# Reading a minibinder's interface with a GST domain protein

## The starting design

The starting design is an 85-residue minibinder whose two helices lie against a mostly helical patch of its target, a GST N-terminal domain-containing protein from an unclassified Thalassotalea. All structures and binding changes here are computed, not measured.

Target sequence: MILYGSTTSPFVRRIRIFTHAIPVEFAVMDIFSGDGRKILMAKNPTLKVPFLVDDEVNVFDSRVIFRYITEKFELTPISWHQENALTLIDSISDSLVSMFLLSKSEIDTSDDKMFFNLQRQRAGQVFSELEKQCAAGDFAEWHYPSICLFCLLDWVQFRNMADISAHQHLLSFYRANAKREEVIDTDPRD

Starting binder: MSKTEKHIIRHAKNIEEDAKAIEELAKEIRKVLKRIEKNGNGNGNGKDRKEFKRLVKRFKAYVRLFFREAKYAVLRMKELIKELK

This is the structural model for those sequences.
């Protein structure tokens, strides 16, 4: 069973942390050239990482990979409340990754444009909701949505994509989990 | 006590905790490096080199936590100074 991805993707990192005690090999992939690109083109029509290869089964995106591994290893599934929490985390993660890629394409995302304003408004709304859920204890256990929340919070700081300094419960959550061996071992900052 | 004062106290406690962890990691790094130097490139250094790499990763993580807490503490201290005027 091989997980393919980059070391800087927050979506790849979720699976690396989730599977730290499971026999899953991680292979760093060059998605732009060589054998890595050939494997990507043959195995994942979304042309994204992460993707998982398990013998004859190809599994892609991080959320489907989580479900596949949970079923295969008979792990405890997440609740519907936790599914909604994961949807909040994925919504803002996708929004901010899009803004990051636009900025890398030399588009001024600070500009007063409808799409950029919508993304900033969504980010504010979702972080406020995640702060409330964190305060309520929804992320007290180190379940998959908590892993995803941590990866998001660390990535926005790593890439300077959001300021969470007003969210004291998110800060406390981040601090408590930043010390974990599997978190430190997957740090994108070399 | 005000909200701003409570945040400063929390950040100060976290800074103290992080500084203590950084100090302990610095001591362990010194010990591992002394063992590596004493043994040179001889047998058994693979375990110590792996431990050194593990300690460096952990040291970096705590240094990052420390600087974040310090940044937020300074932010809240500036806010409190404005409130006191």

On binder helix 1, His7 and Arg10 meet target Gln168, while Asn14, Glu17 and Asp18 gather around target Arg175. Helix 2 runs from target Glu181 and Ile184, past Lys179 and Tyr174, to Leu171 and Ser165, and its Glu69 also pairs with Arg175.

Each round makes swaps in the working design, the best so far, and is compared with it. Swapped residues are always the binder's, and every residue numbered above 85 is the target's.

## The two helices

What happens in round 1, with Arg10 to Lys, Leu33 to Ala and Arg76 to Tyr?

Predicted affinity holds level, and the swaps are dropped. Lys10 keeps hydrogen bonding to target Gln168 and adds Ser172, while binder His11 also reaches Gln168. Tyr76 gives up the arginine's bond to the Ser165 backbone, so gains and losses may cancel. Position 33 is away from the interface.

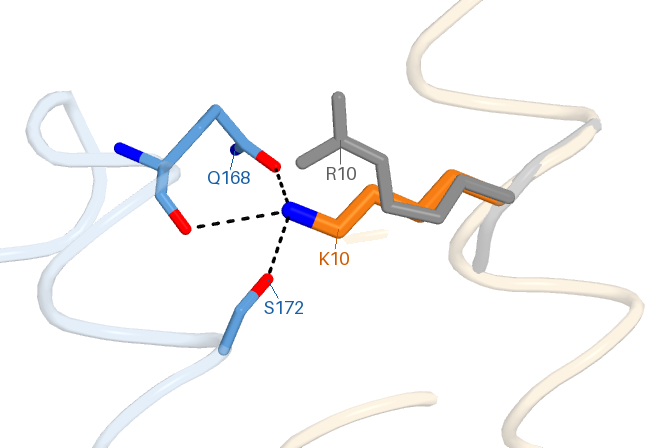
Arg10 to Lys near target Gln168 and Ser172, with the old side chain gray, the new one orange and target residues blue. Throughout, dashed lines are the polar contacts of just the one model drawn; a bond that most other predictions lack is treated as absent in the text.

How does round 2 fare with Arg58 to Asn, Tyr62 to Trp and Arg64 to Tyr, all on helix 2?

It scores far below the working design, and its placement is too uncertain to show new contacts. Arg58 and Arg64 had formed salt bridges with target Glu181 and Asp187, and Tyr62 had rested against Lys179. Neutral replacements cannot make those bridges, which may contribute.

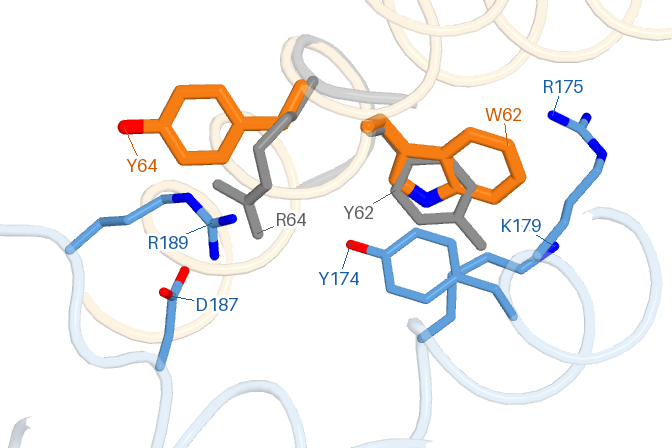
Arg64 to Tyr and Tyr62 to Trp, with target Tyr174, Arg175, Lys179, Asp187 and Arg189.

What follows from Asp18 to Glu, Lys57 to Met and Arg68 to Ser in round 3?

Predicted affinity falls sharply. Glu18 retains the salt bridge to target Arg175, and Met57 lies more fully against Ile184 and Asp185. The visible loss is at 68, where arginine bonded to Gln157 and leaned on Tyr174 but serine only grazes Gln157. With three swaps together, that does not establish the cause.

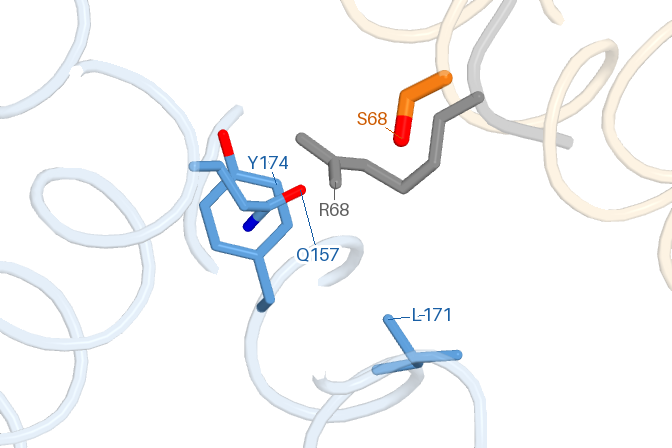
Arg68 to Ser beside target Gln157, Leu171 and Tyr174.

Round 4 brings His7 to Tyr, Lys13 to Arg and Lys57 to Arg: what is the effect?

Binding is predicted to stay about the same, so the starting design remains. Tyr7 touches target Gln168 as histidine did, and position 13 makes no lasting contact. Arg57 gains a salt bridge to Asp185 with no evident net benefit.

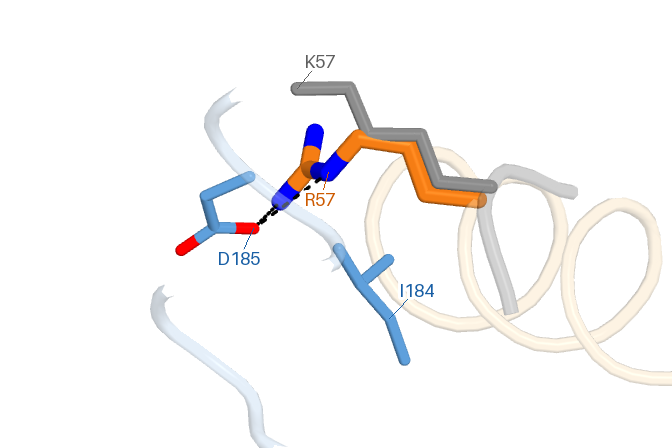
Lys57 to Arg near target Ile184 and Asp185.

Where do Glu17 to Arg, Tyr72 to Gln and Leu75 to Phe leave round 5?

They are predicted to destabilize the complex greatly, leaving no reliable binding position. Glu17 had paired with target Arg175 and Lys179, so an arginine there would plausibly be repelled. Tyr72's ring, which covered Ser165 and Leu171, is also gone, while Leu75 had only brushed Ser165.

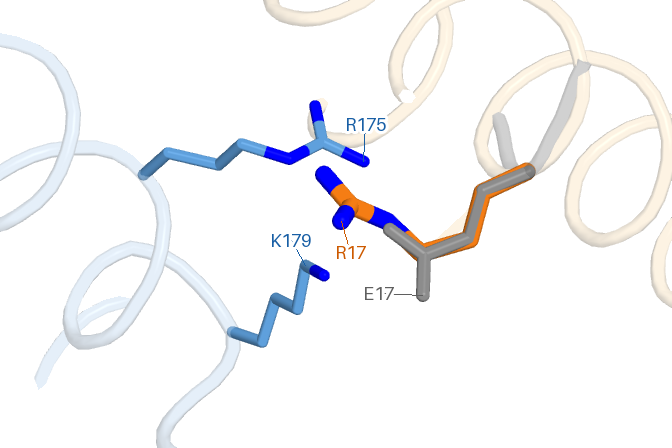
Glu17 to Arg near target Arg175 and Lys179, with the variant laid onto the earlier design's pose.

## Helix 2 along target Tyr174 to Asp187

What comes of His7 to Tyr, Ala61 to Leu and Phe66 to Tyr in round 6?

These swaps are predicted to boost binding, and all three enter the working design. Ala61 touched only target Ile184, whereas leucine also spans Ala178 and Lys179, taking over contacts from binder Leu65. Tyr7 stays against Gln168, and Tyr66 makes no lasting target contact. Nearby, binder His11 bonds to Gln168 and Lys57 settles against Ile184. Fuller nonpolar packing by Leu61 is a plausible explanation, though it is not tested alone.

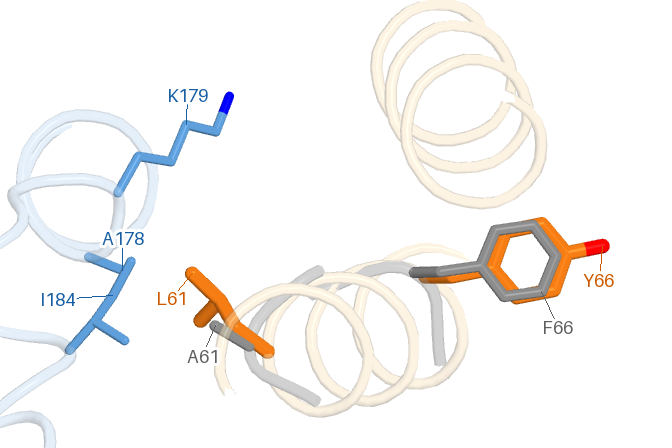
Ala61 to Leu and Phe66 to Tyr, with target Ala178, Lys179 and Ile184.

How does round 7 compare, with Asn14 to Arg, Arg58 to Trp and Arg76 to Ser?

It scores far below the new working design. Asn14 had hydrogen bonded to target Arg175; Arg14 bonds to Ser172 instead and sets its positive charge beside Arg175. Trp58 contacts Lys179 and Ile184 but forfeits the Glu181 salt bridge, and Ser76 loses an already faint contact. Repulsion and the lost bridge may both matter.

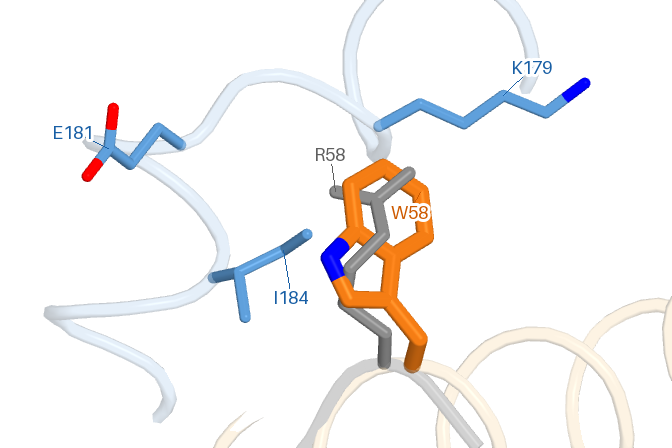
Arg58 to Trp among target Lys179, Glu181 and Ile184.

What do Asn45 to Asp, Arg68 to Ser and Lys71 to Ala do in round 8?

Predicted affinity rises, and all three swaps are carried forward. Positions 45 and 71 have no lasting target contact before or after. Ser68 abandons target Gln157 and Tyr174, but binder Arg64 now hydrogen bonds to Tyr174 and gains a salt bridge to Asp154. The shorter side chain may make room for it. The same swap appeared in round 3's steep drop, so its effect seems to depend on the accompanying residues.

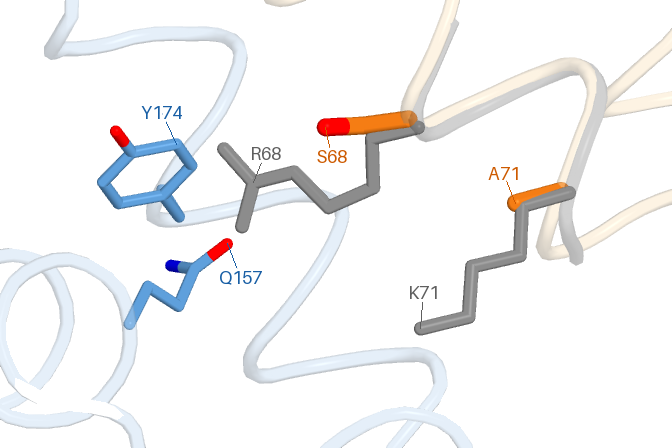
Arg68 to Ser and Lys71 to Ala, with target Gln157 and Tyr174.

What is the result of round 9, with Lys57 to Arg, Glu69 to Arg and Arg76 to Leu?

Binding is predicted to diminish greatly, and the binder has no dependable placement. Lys57 had been paired with target Asp185, and Arg76 was only skimming the surface. Since Arg57 was tolerated in round 4, the likelier culprit is Arg69, which replaces a salt bridge partner of Arg175 with a like charge.

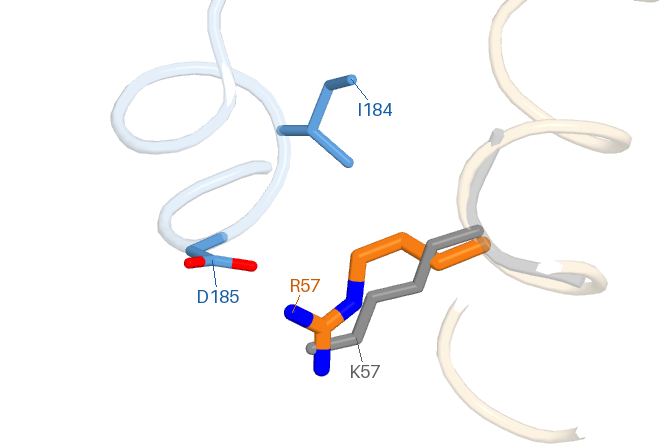
Lys57 to Arg near target Ile184 and Asp185, with the variant laid onto the earlier design's pose.

How does the complex respond to Arg58 to Phe, Tyr62 to Trp and Glu69 to Asp in round 10?

It is predicted to be much less stable. Yet Phe58 still meets target Ile184, Trp62 still meets Lys179, and Asp69 still pairs with Arg175. The contacts do not explain the drop.

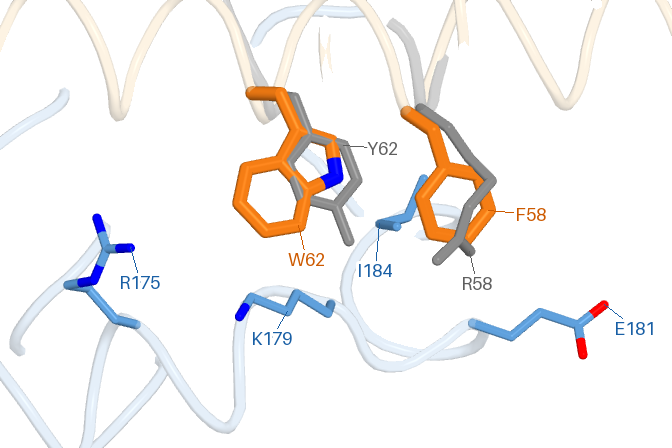
Arg58 to Phe and Tyr62 to Trp, with target Arg175, Lys179, Glu181 and Ile184.

## Around target Ser165, Gln168 and Arg175

What happens with Lys53 to Val, Leu75 to Lys and Arg76 to Tyr in round 11?

The variant scores about level with the working design and is not kept. Position 53 stays clear of the target. Lys75 and Tyr76 turn glancing contacts into hydrogen bonds with target Ser165, and binder Arg58 bonds to the Lys179 backbone. Such bonds may gain little where water competes for the same groups.

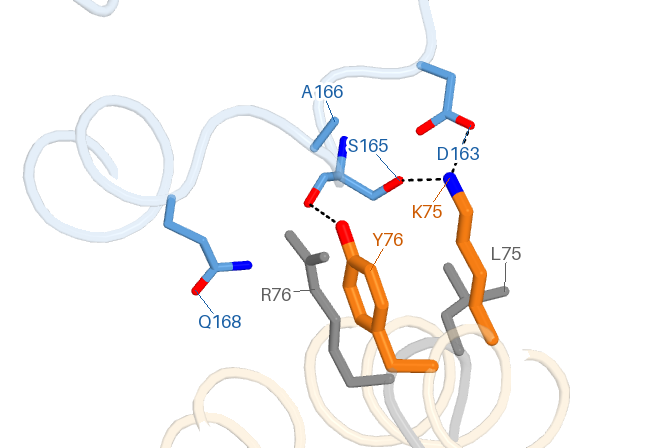
Arg76 to Tyr and Leu75 to Lys near target Asp163, Ser165, Ala166 and Gln168.

Round 12 combines Tyr62 to Phe, Arg64 to His and Glu69 to Met: how does it do?

Predicted affinity falls steeply, with no trustworthy arrangement of the complex. Arg64 had linked target Asp154, Asp187 and Tyr174, which the shorter, mostly neutral histidine is unlikely to manage. Met69 cannot form a salt bridge with Arg175, and Phe62 removes the hydroxyl from the ring beside Lys179. Any of these could contribute.

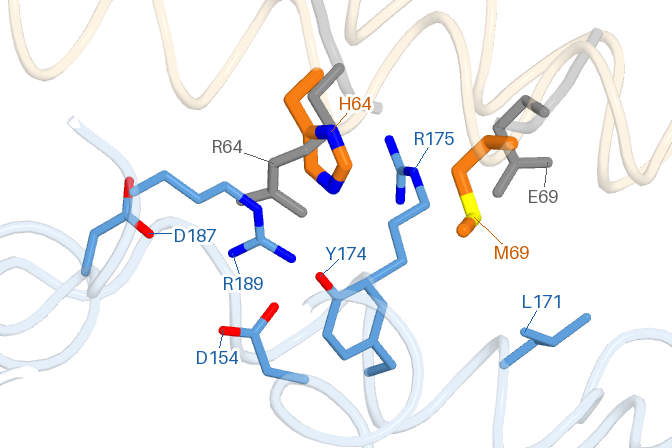
Arg64 to His and Glu69 to Met, with target Asp154, Leu171, Tyr174, Arg175, Asp187 and Arg189.

What do Tyr7 to Asp, Arg10 to Lys and Arg76 to Tyr bring to round 13?

Predicted binding hardly moves, and the working design stands. Asp7 still touches target Gln168, Lys10 trades the bond to its side chain for bonds to its backbone and Ser172, and Tyr76 bonds to Gln168 and the Ser165 backbone. This edge appears to accept varied side chains.

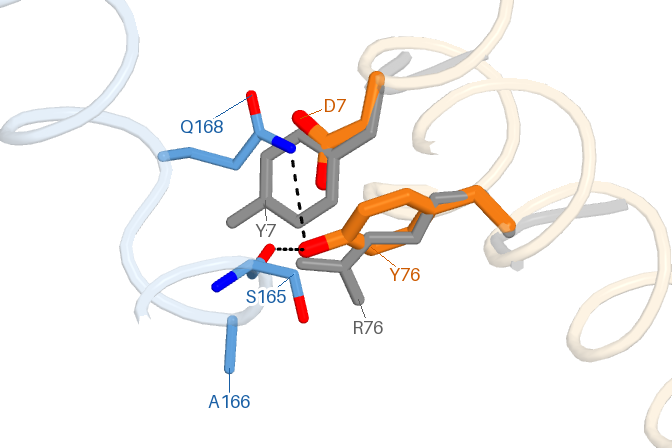
Arg76 to Tyr and Tyr7 to Asp near target Ser165, Ala166 and Gln168.

How does round 14 turn out with Lys60 to Arg, Tyr62 to Asn and Tyr72 to Met?

It scores below the working design. Arg60 gains a salt bridge to target Asp190, but binder Lys57 loses its bridge to Asp185. Asn62 replaces ring contact with a hydrogen bond to Lys179. Met72 still covers Ser165 and Leu171 but lacks the hydroxyl with which Tyr72 had come to bond Gln157. Losing the tyrosines may outweigh the new polar contacts.

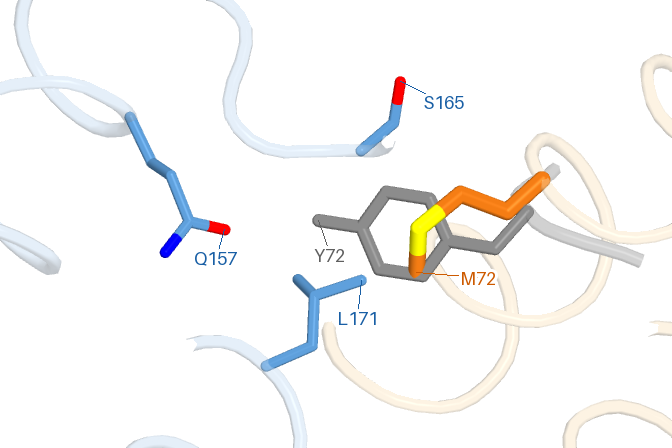
Tyr72 to Met beside target Gln157, Ser165 and Leu171.

What is the effect of His11 to Lys, Asn14 to Tyr and Leu75 to Asn in round 15?

The swaps are predicted to diminish binding. Lys11 loses histidine's bond to target Gln168 and only brushes Leu171. Tyr14 keeps the backbone bond to Arg175 but not the one from asparagine's side chain, and Asn75 drifts off Ser165. Binder Tyr7 gains a bond to the Ser165 backbone, apparently too little to compensate.

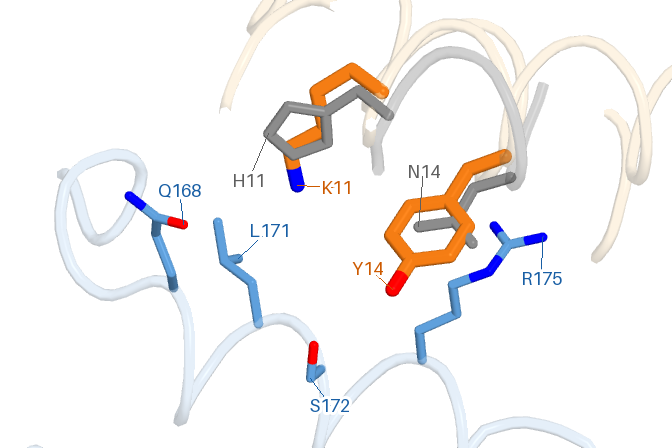
Asn14 to Tyr and His11 to Lys, with target Gln168, Leu171, Ser172 and Arg175.

What follows from Arg10 to Thr, Leu65 to Trp and Leu75 to Ala in round 16?

Predicted affinity falls. Thr10 no longer reaches target Gln168, and Ala75 loses a faint contact with Ser165. Trp65 presses against Ala178 and Lys179, which Leu65 only grazed, while binder Leu61 loses both and Lys57 loses its Asp185 bridge. The large ring may displace useful packing.

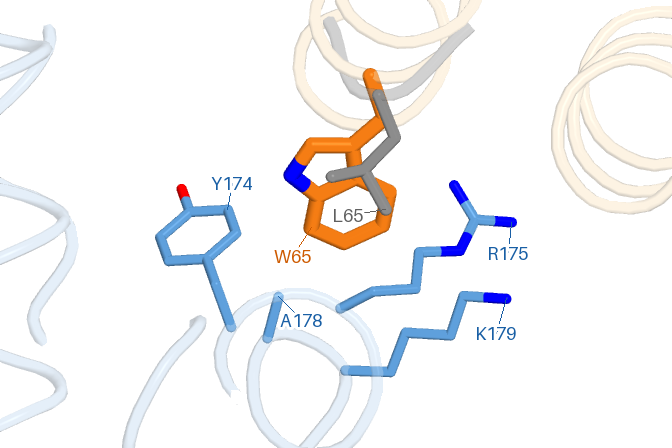
Leu65 to Trp beside target Tyr174, Arg175, Ala178 and Lys179.

## The whole interface

The best design is that of round 8, carrying Tyr7, Asp45, Leu61, Tyr66, Ser68 and Ala71. It scores far above the start, and its interface is predicted with confidence.

Final binder: MSKTEKYIIRHAKNIEEDAKAIEELAKEIRKVLKRIEKNGNGNGDGKDRKEFKRLVKRFKLYVRLYFSEAAYAVLRMKELIKELK

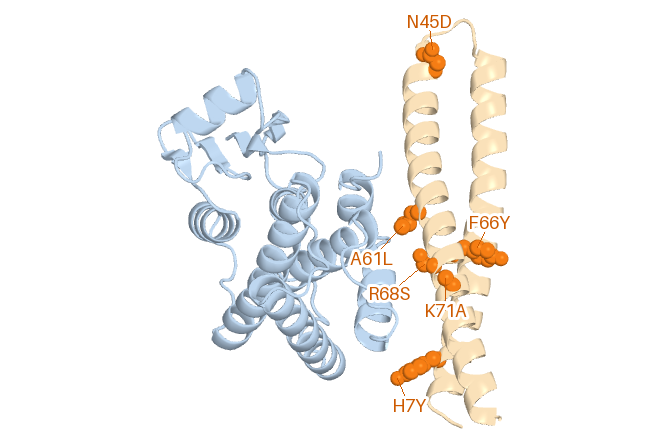
The whole final complex, with the target pale blue, the binder pale orange and side chains that differ from the start as orange spheres.

What does this target want from a binder? Because swaps came in groups, the lessons are inferences. The predictions favor surrounding target Arg175 with acidic Glu17, Asp18 and Glu69 and the small amide of Asn14. They favor leucine at 61 over target Ala178, Lys179 and Ile184, and arginine at 64 reaching Asp154, Asp187 and Tyr174, possibly helped by a small residue at 68. They also favor keeping Arg58 against Ile184, Tyr62 against Lys179, Tyr72 across Gln157, Ser165 and Leu171, and hydrogen bonding side chains at 10 and 11 for Gln168.

Positions 7 and 76 look more permissive, and extra polar contacts there bring little predicted gain. The predictions argue against positive charge near target Arg175, a bulky residue at 65 crowding Leu61, and replacing the binder's residues at 58, 62, 64 or 69, even with close chemical relatives.